# Mutational analysis of a minibinder against Enhancer of rudimentary homolog

The target was Enhancer of rudimentary homolog.

Target sequence: MSHTILLVQPTKRPEGRTYADYESVNECMEGVCKMYEEHLKRMNPNSPSITYDISQLFDFIDDLADLSCLVYRADTQTYQPYNKDWIKEKIYVLLRRQAHQAGK

Starting binder sequence: DWATILDWLLSLARRAGSKEAIRMFREVRRAYRRAQGGDEEDEREFQRLFRELIEFLIEYFRRR

A model of the two together, with the target as the first chain:
């Protein structure tokens, strides 16, 4: 369990910077997925359901001007920064694990 | 990349509108610059000040 802070800059404009915090890395990664799902709802307001594959999520992440997170490390009592590539890897692991558990 | 993260914290400190947050950010930035010399004590000081600023900003925005 590691306090995790997500830092989002959607466009090159710094005024659009936002953050959210989570109690774990997995909750943070779920939050990134939710952010994309809300984006899809805005882009497809007439669709009753939202589906996507991981490559579409990763393209969305790549289009963000910046995405990073800070993960608290209890052993050093410091926050460690991680970039888009790390976030994408953790999301991949999370979604693959969820797919196996759900029997999709 | 710490330089990008510090730019982020400046954005948050400005949004807070808190003179204390701005003063803390300036201390963190100075400590970061000192830590570029490679001294381990300077790095520990930077990390301590960085954590204090993060905790202050998170608490500040939770009360809002």
């Amino acid at each position: 369990m590691s306090h995790t802070i997500l830092l989002v800059q959607p466009t090159k404009r710094p005024e659009g910077r936002t953050y959210a915090d989570y109690e774990s890395v997995n909750e943070c990664m779920e939050g990134v997925c939710k952010m994309y799902e809300e984006h899809l709802k805005r882009m497809n307001p007439n669709s009753p359901s939202i589906t996507y594959d991981i490559s579409q999520l990763f393209d969305f992440i790549d289009d963000l001007a910046d995405l990073s997170c800070l993960v608290y490390r209890a052993d050093t009592q410091t926050y460690q920064p991680y970039n888009k590539d790390w976030i994408k890897e953790k999301i991949y692991v999370l979604l693959r694990r969820q797919a196996h558990q759900a029997g999709k | 990349d710490w330089a990008t993260i510090l730019d982020w914290l400046l954005s948050l400190a400005r949004r807070a509108g808190s003179k204390e947050a701005i003063r803390m950010f300036r201390e963190v930035r100075r400590a970061y610059r000192r830590a570029q010399g490679g001294d381990e004590e300077d790095e520990r000081e930077f990390q301590r000040l960085f954590r204090e600023l993060i905790e202050f900003l998170i608490e500040y925005f939770r009360r809002r």

Every structure and effect on binding reported here was computed rather than measured.

## Round 1: W8E+Q47Y

When W8E+Q47Y was tried, predicted binding dropped sharply. In the binder's first helix, Trp8 had rested against target Leu7, Val8, Arg17 and Thr18, while Gln47 in its third helix met target Thr78. The variant could not be placed reliably. Exchanging a large aromatic ring for a charge was a plausible cause, although the mutations were not separated. The starting design remained the current lead.

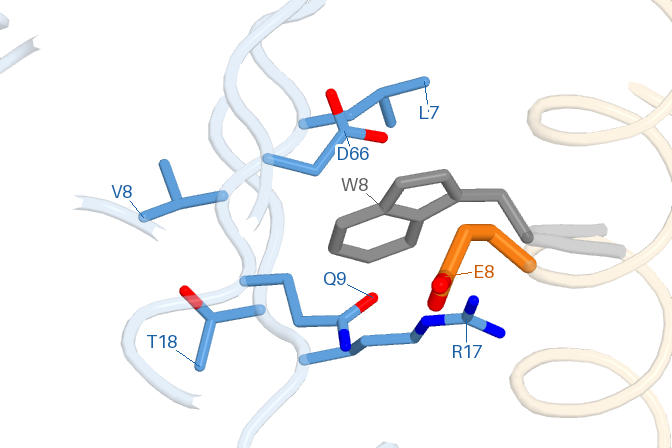
W8E near target Leu7, Val8, Arg17 and Thr18, with the variant laid onto the earlier pose (old side chain gray, new orange, target residues blue). Dashes in these pictures mark polar contacts in a single prediction; a bond that most other predictions lack is treated as absent in the text.

## Round 2: R15D

With R15D, the binder was predicted to underperform the current lead. Arg15, in the first helix, had hydrogen-bonded to the backbone of target Arg17. Aspartate only grazed that residue, and binder Trp8 lost contact with target Thr18. A short acidic side chain probably could not replace arginine as a far-reaching hydrogen-bond donor.

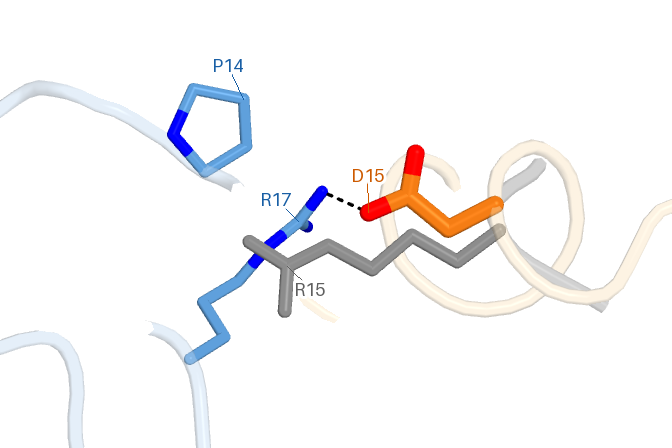
R15D beside target Pro14 and Arg17, with the old binder laid onto the new pose.

## Round 3: R15T+Q47T

R15T+Q47T left the modelled hold on the target much looser. Short, branched threonines replaced the side chains that had reached the target's Arg17 backbone and Thr78. No dependable binding mode emerged, and the loss could not be assigned to either mutation.

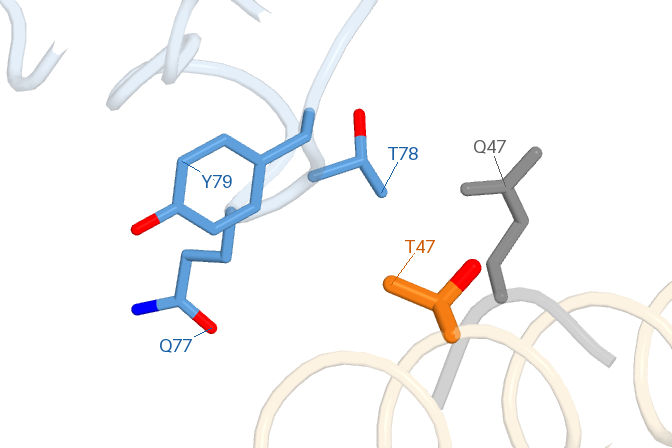
Q47T with target Gln77, Thr78 and Tyr79.

## Round 4: L57F

L57F appeared detrimental to predicted binding. Leu57, in the binder's third helix, had only brushed target Tyr19, and phenylalanine found no lasting contact. Binder Ile58 gained contact with target His3, but binder Arg51 parted from target Tyr79, and the salt bridge from binder Arg62 to target Asp21 disappeared. The larger ring may have shifted how the helix sat.

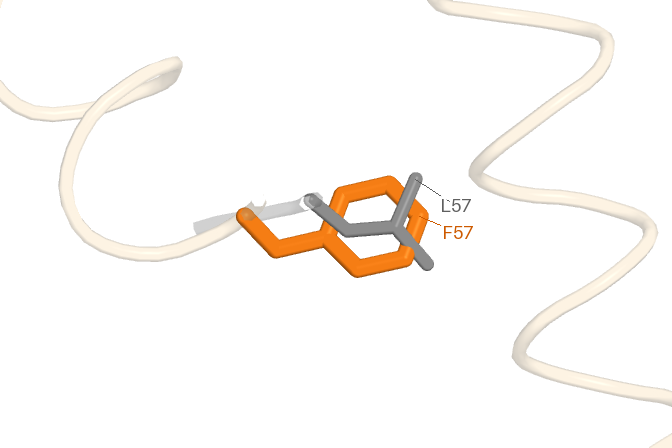
L57F, with no target residue near enough to be drawn.

## Round 5: R15V

Computed binding worsened with R15V. Valine's side chain cannot form the hydrogen bond that arginine had made to the backbone of target Arg17. This was a likely explanation, although the variant's placement was too uncertain to confirm it.

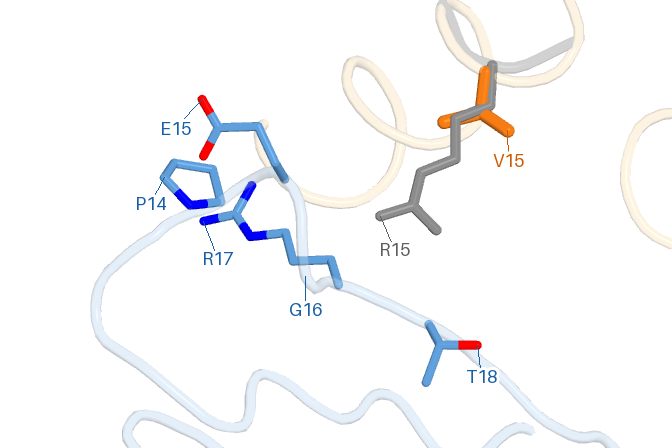
R15V beside the target segment from Pro14 to Thr18.

## Round 6: I5F

I5F was tried, and modelled binding fell steeply. The binder's Ile5, in the first helix, had nestled against target Leu70 and Pro81. Phenylalanine kept the position hydrophobic but gave no reliable complex, suggesting that a broad, rigid ring fitted this patch poorly.

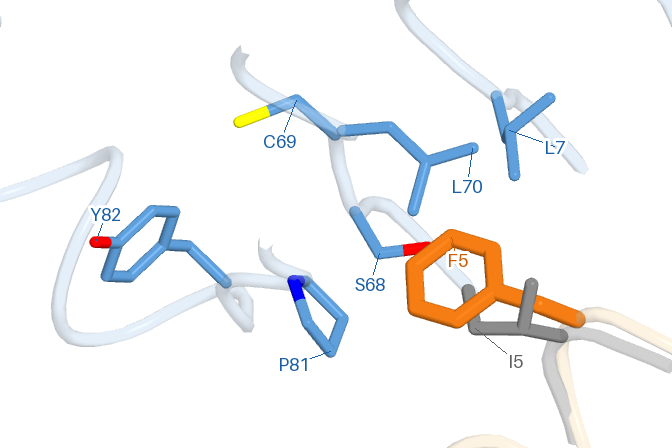
I5F near target Leu7, Leu70 and Pro81.

## Round 7: I54E

A binder carrying I54E was expected to fall far short of the current lead. Ile54, in the third helix, had lain against target Ile5 and Tyr79. The variant had no convincing position on the target, plausibly because burying a carboxylate against these largely nonpolar side chains is costly.

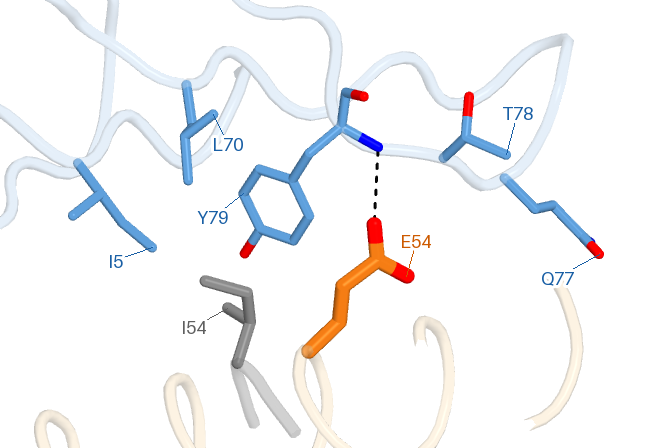
I54E near target Ile5, Leu70 and Tyr79.

## Round 8: R15S

R15S loosened the binder's predicted grip. Serine made no persistent contact with the target, and binder Ile54 also separated from target Ile5. Although serine can donate a hydrogen bond, it was probably too short to reach the backbone of target Arg17.

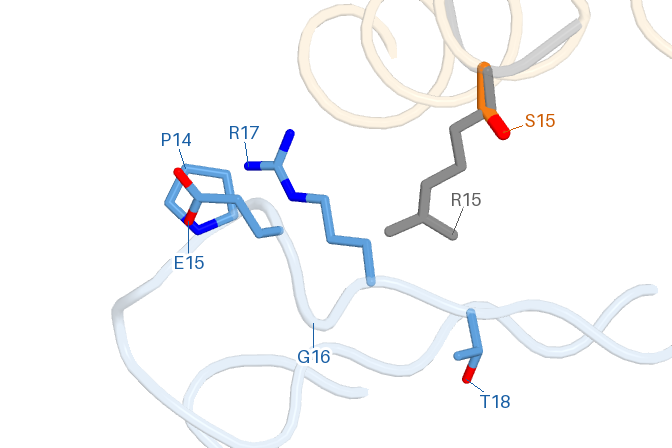
R15S alongside target residues Pro14 to Thr18.

## Round 9: I54V

I54V appeared beneficial to binding in the model, and this variant became the current lead. Valine kept the contact with target Tyr79 but gave up that with target Ile5. Unlike glutamate, it preserved the position's nonpolar character, but the contacts did not explain why it surpassed isoleucine.

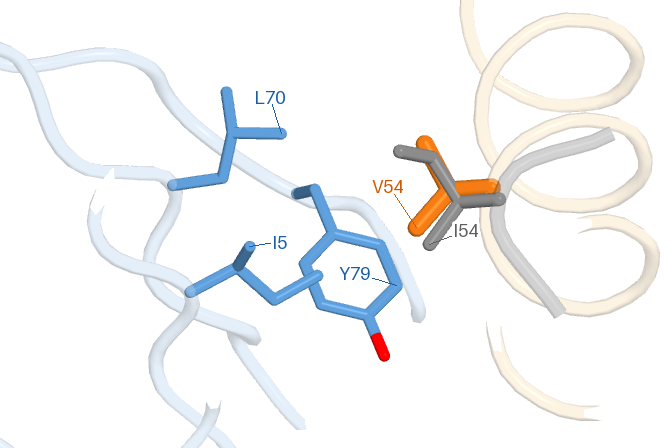
I54V with target Ile5, Leu70 and Tyr79.

## Round 10: R51H

With R51H, predicted binding worsened greatly. In the current lead, Arg51 of the third helix lay against target Tyr72 and Tyr79 and hydrogen-bonded to the backbone of target Gln77. Histidine retained the tyrosine contacts but lost that bond, presumably for lack of reach. A new hydrogen bond from binder Glu55 to target Tyr79 did not compensate.

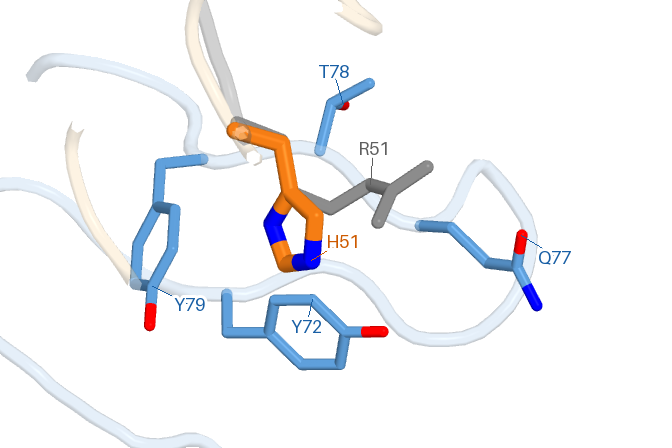
R51H among target Tyr72, Gln77, Thr78 and Tyr79.

## Round 11: I5H+W8Y

When I5H+W8Y was tried, computed binding dropped heavily, and the binder's placement became uncertain. Histidine introduced polarity where isoleucine had met target Leu70 and Pro81. Tyrosine offered a smaller ring where tryptophan had spanned target Leu7, Val8 and Arg17 to Tyr19. Either change could have been responsible.

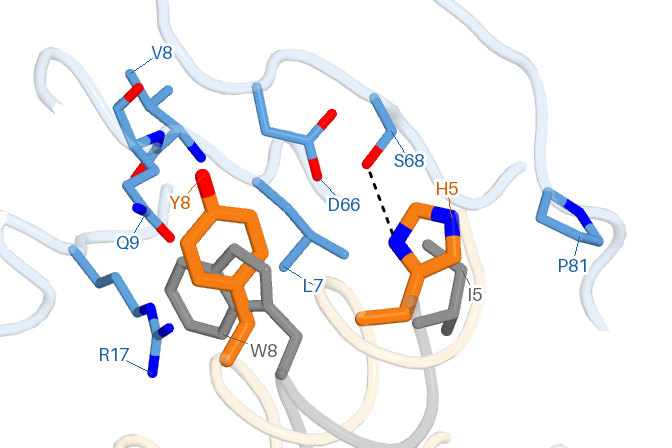
I5H+W8Y near target Leu7, Val8, Arg17 and Pro81.

## Round 12: E55F

With E55F included, the binder was predicted to trail the current lead by a wide margin. Glu55, in the third helix, had only skimmed target Tyr79, and phenylalanine established no stable contact. Binder Arg51 gained packing against target Gln77, while binder Ile58 lost target Tyr19. These indirect changes did not clearly account for so large a decline.

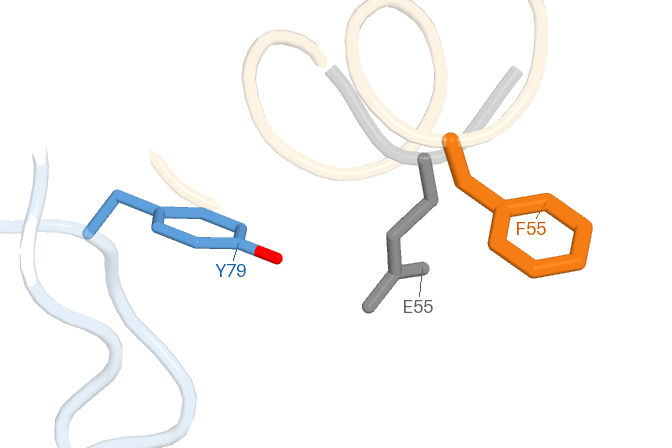
E55F beside target Tyr79.

## Round 13: R15I+Q47E

R15I+Q47E left the computed hold weaker. Isoleucine lost the bond to the backbone of target Arg17, whereas binder Glu47 stayed against target Thr78 and added a backbone hydrogen bond there. Binder Arg51 also reached Thr78, and binder Trp8 traded target Thr18 and Tyr19 for Gln9 and a hydrogen bond to Asp66. Given the earlier single mutations, losing binder Arg15 may have outweighed these gains.

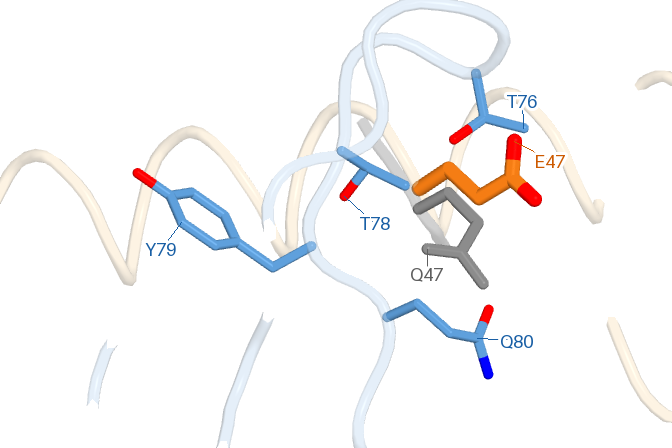
Q47E with target Thr76, Thr78, Tyr79 and Gln80.

## Round 14: R15G

R15G appeared severely detrimental to modelled binding. The hydrogen bond to the backbone of target Arg17 vanished, and nothing replaced it. Glycine also tends to destabilize helices, which may explain why the penalty exceeded those of aspartate, valine and serine.

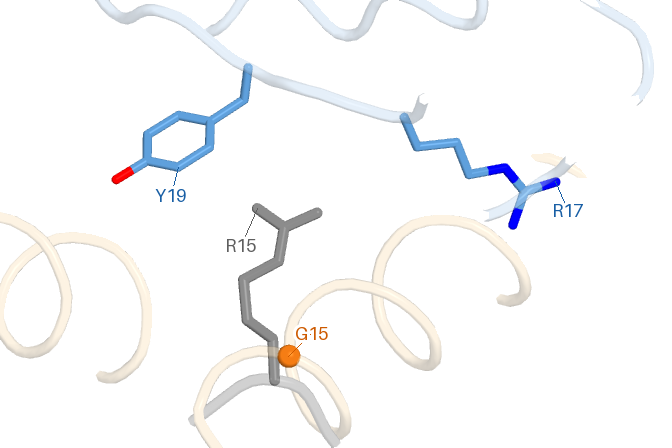
R15G near target Arg17 and Tyr19.

## Round 15: I5M

Predicted binding improved with I5M, which joined I54V in the current lead. Methionine kept the contacts with target Leu70 and Pro81 and extended to Leu7. Its flexible, nonpolar chain may have followed this surface in a way that the rings of phenylalanine and histidine could not. Nearby, binder Trp2 gained target Gln80, and binder Trp8 exchanged target Tyr19 for Gln9 and a hydrogen bond to Asp66. Binder Asp7 lost its backbone hydrogen bond to target Arg17.

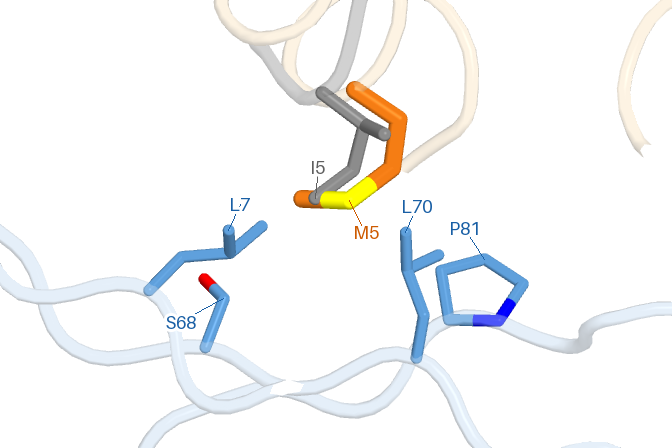
I5M among target Leu7, Ser68, Leu70 and Pro81.

## Round 16: W8F+R51W

When W8F+R51W was tried, modelled binding fell far below that of the current lead, and no trustworthy complex resulted. Phenylalanine lacked the ring nitrogen that presumably let binder Trp8 hydrogen-bond to target Asp66. At binder position 51, a bulky tryptophan replaced the arginine that had reached the backbone of target Gln77. The two effects could not be told apart.

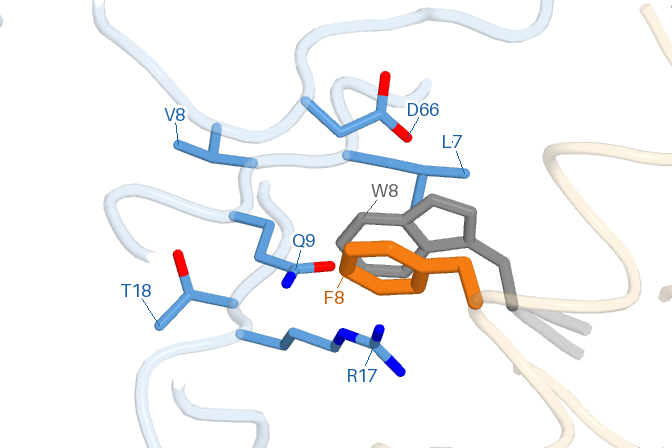
W8F near target Leu7, Val8, Gln9, Arg17 and Asp66.

## Round 17: S11T+I58M

With S11T+I58M, the binder was predicted to outbind the current lead, and both mutations were kept. In the first helix, Thr11 preserved serine's hydrogen bond to target Arg17 and also packed against that residue, plausibly through its extra methyl group. In the third helix, the longer Met58 retained target Ile5 and Tyr19 and reached Asp21. Binder Arg15 added a hydrogen bond to the backbone of target Glu15 and packing against Arg17. Neither mutation was tested alone, so the gain belonged to the pair.

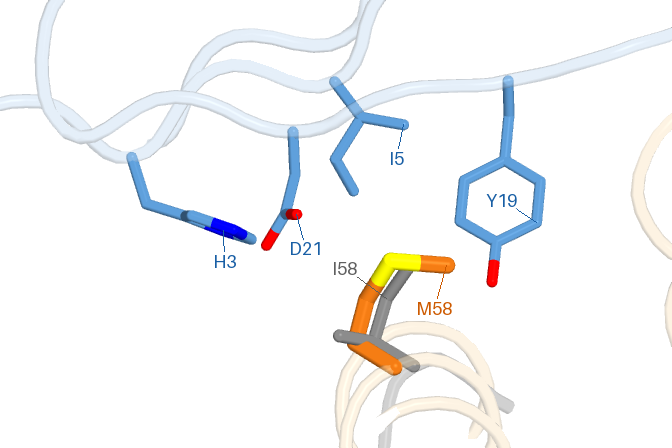
I58M among target His3, Ile5, Tyr19 and Asp21.

## The final design and what the predictions favored

The best design combined I5M+S11T+I54V+I58M. It was predicted to bind far better than the starting design, and its interface was modelled with confidence.

Final binder sequence: DWATMLDWLLTLARRAGSKEAIRMFREVRRAYRRAQGGDEEDEREFQRLFRELVEFLMEYFRRR

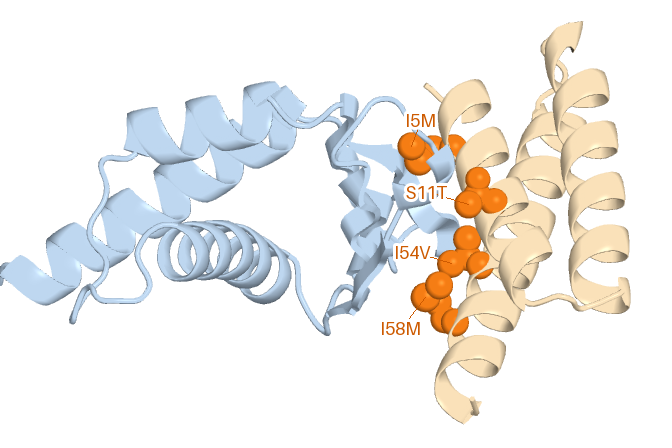
The whole final complex, with the target pale blue, the binder pale orange and the side chains that differ from the start as orange spheres.

The binder's first and third helices carried the interface. Against the target's strands, the predictions favored nonpolar side chains of suitable shape: flexible methionine at binder position 5 for target Leu7, Leu70 and Pro81, and compact valine at position 54 for target Tyr79. Binder Met58 and Thr11 were favored as a pair. Every variant lacking binder Trp8 fared far worse, although each also carried a second mutation.

The predictions also favored long hydrogen-bond donors aimed at the target's backbone: binder Arg15 for target Pro14, Glu15 and Arg17, and binder Arg51 for target Gln77. Binder Trp2, Leu12, Phe50 and Phe61 supplied further packing, and binder Asp7 and Arg62 formed salt bridges with target Arg17 and Asp21, respectively, but none of these was varied. Binder Gln47, against target Thr78, was never changed alone.

The models argued against shortening the binder's arginines at positions 15 and 51, placing an acidic side chain at position 54, or introducing phenylalanine at position 5 or at the peripheral positions 55 and 57.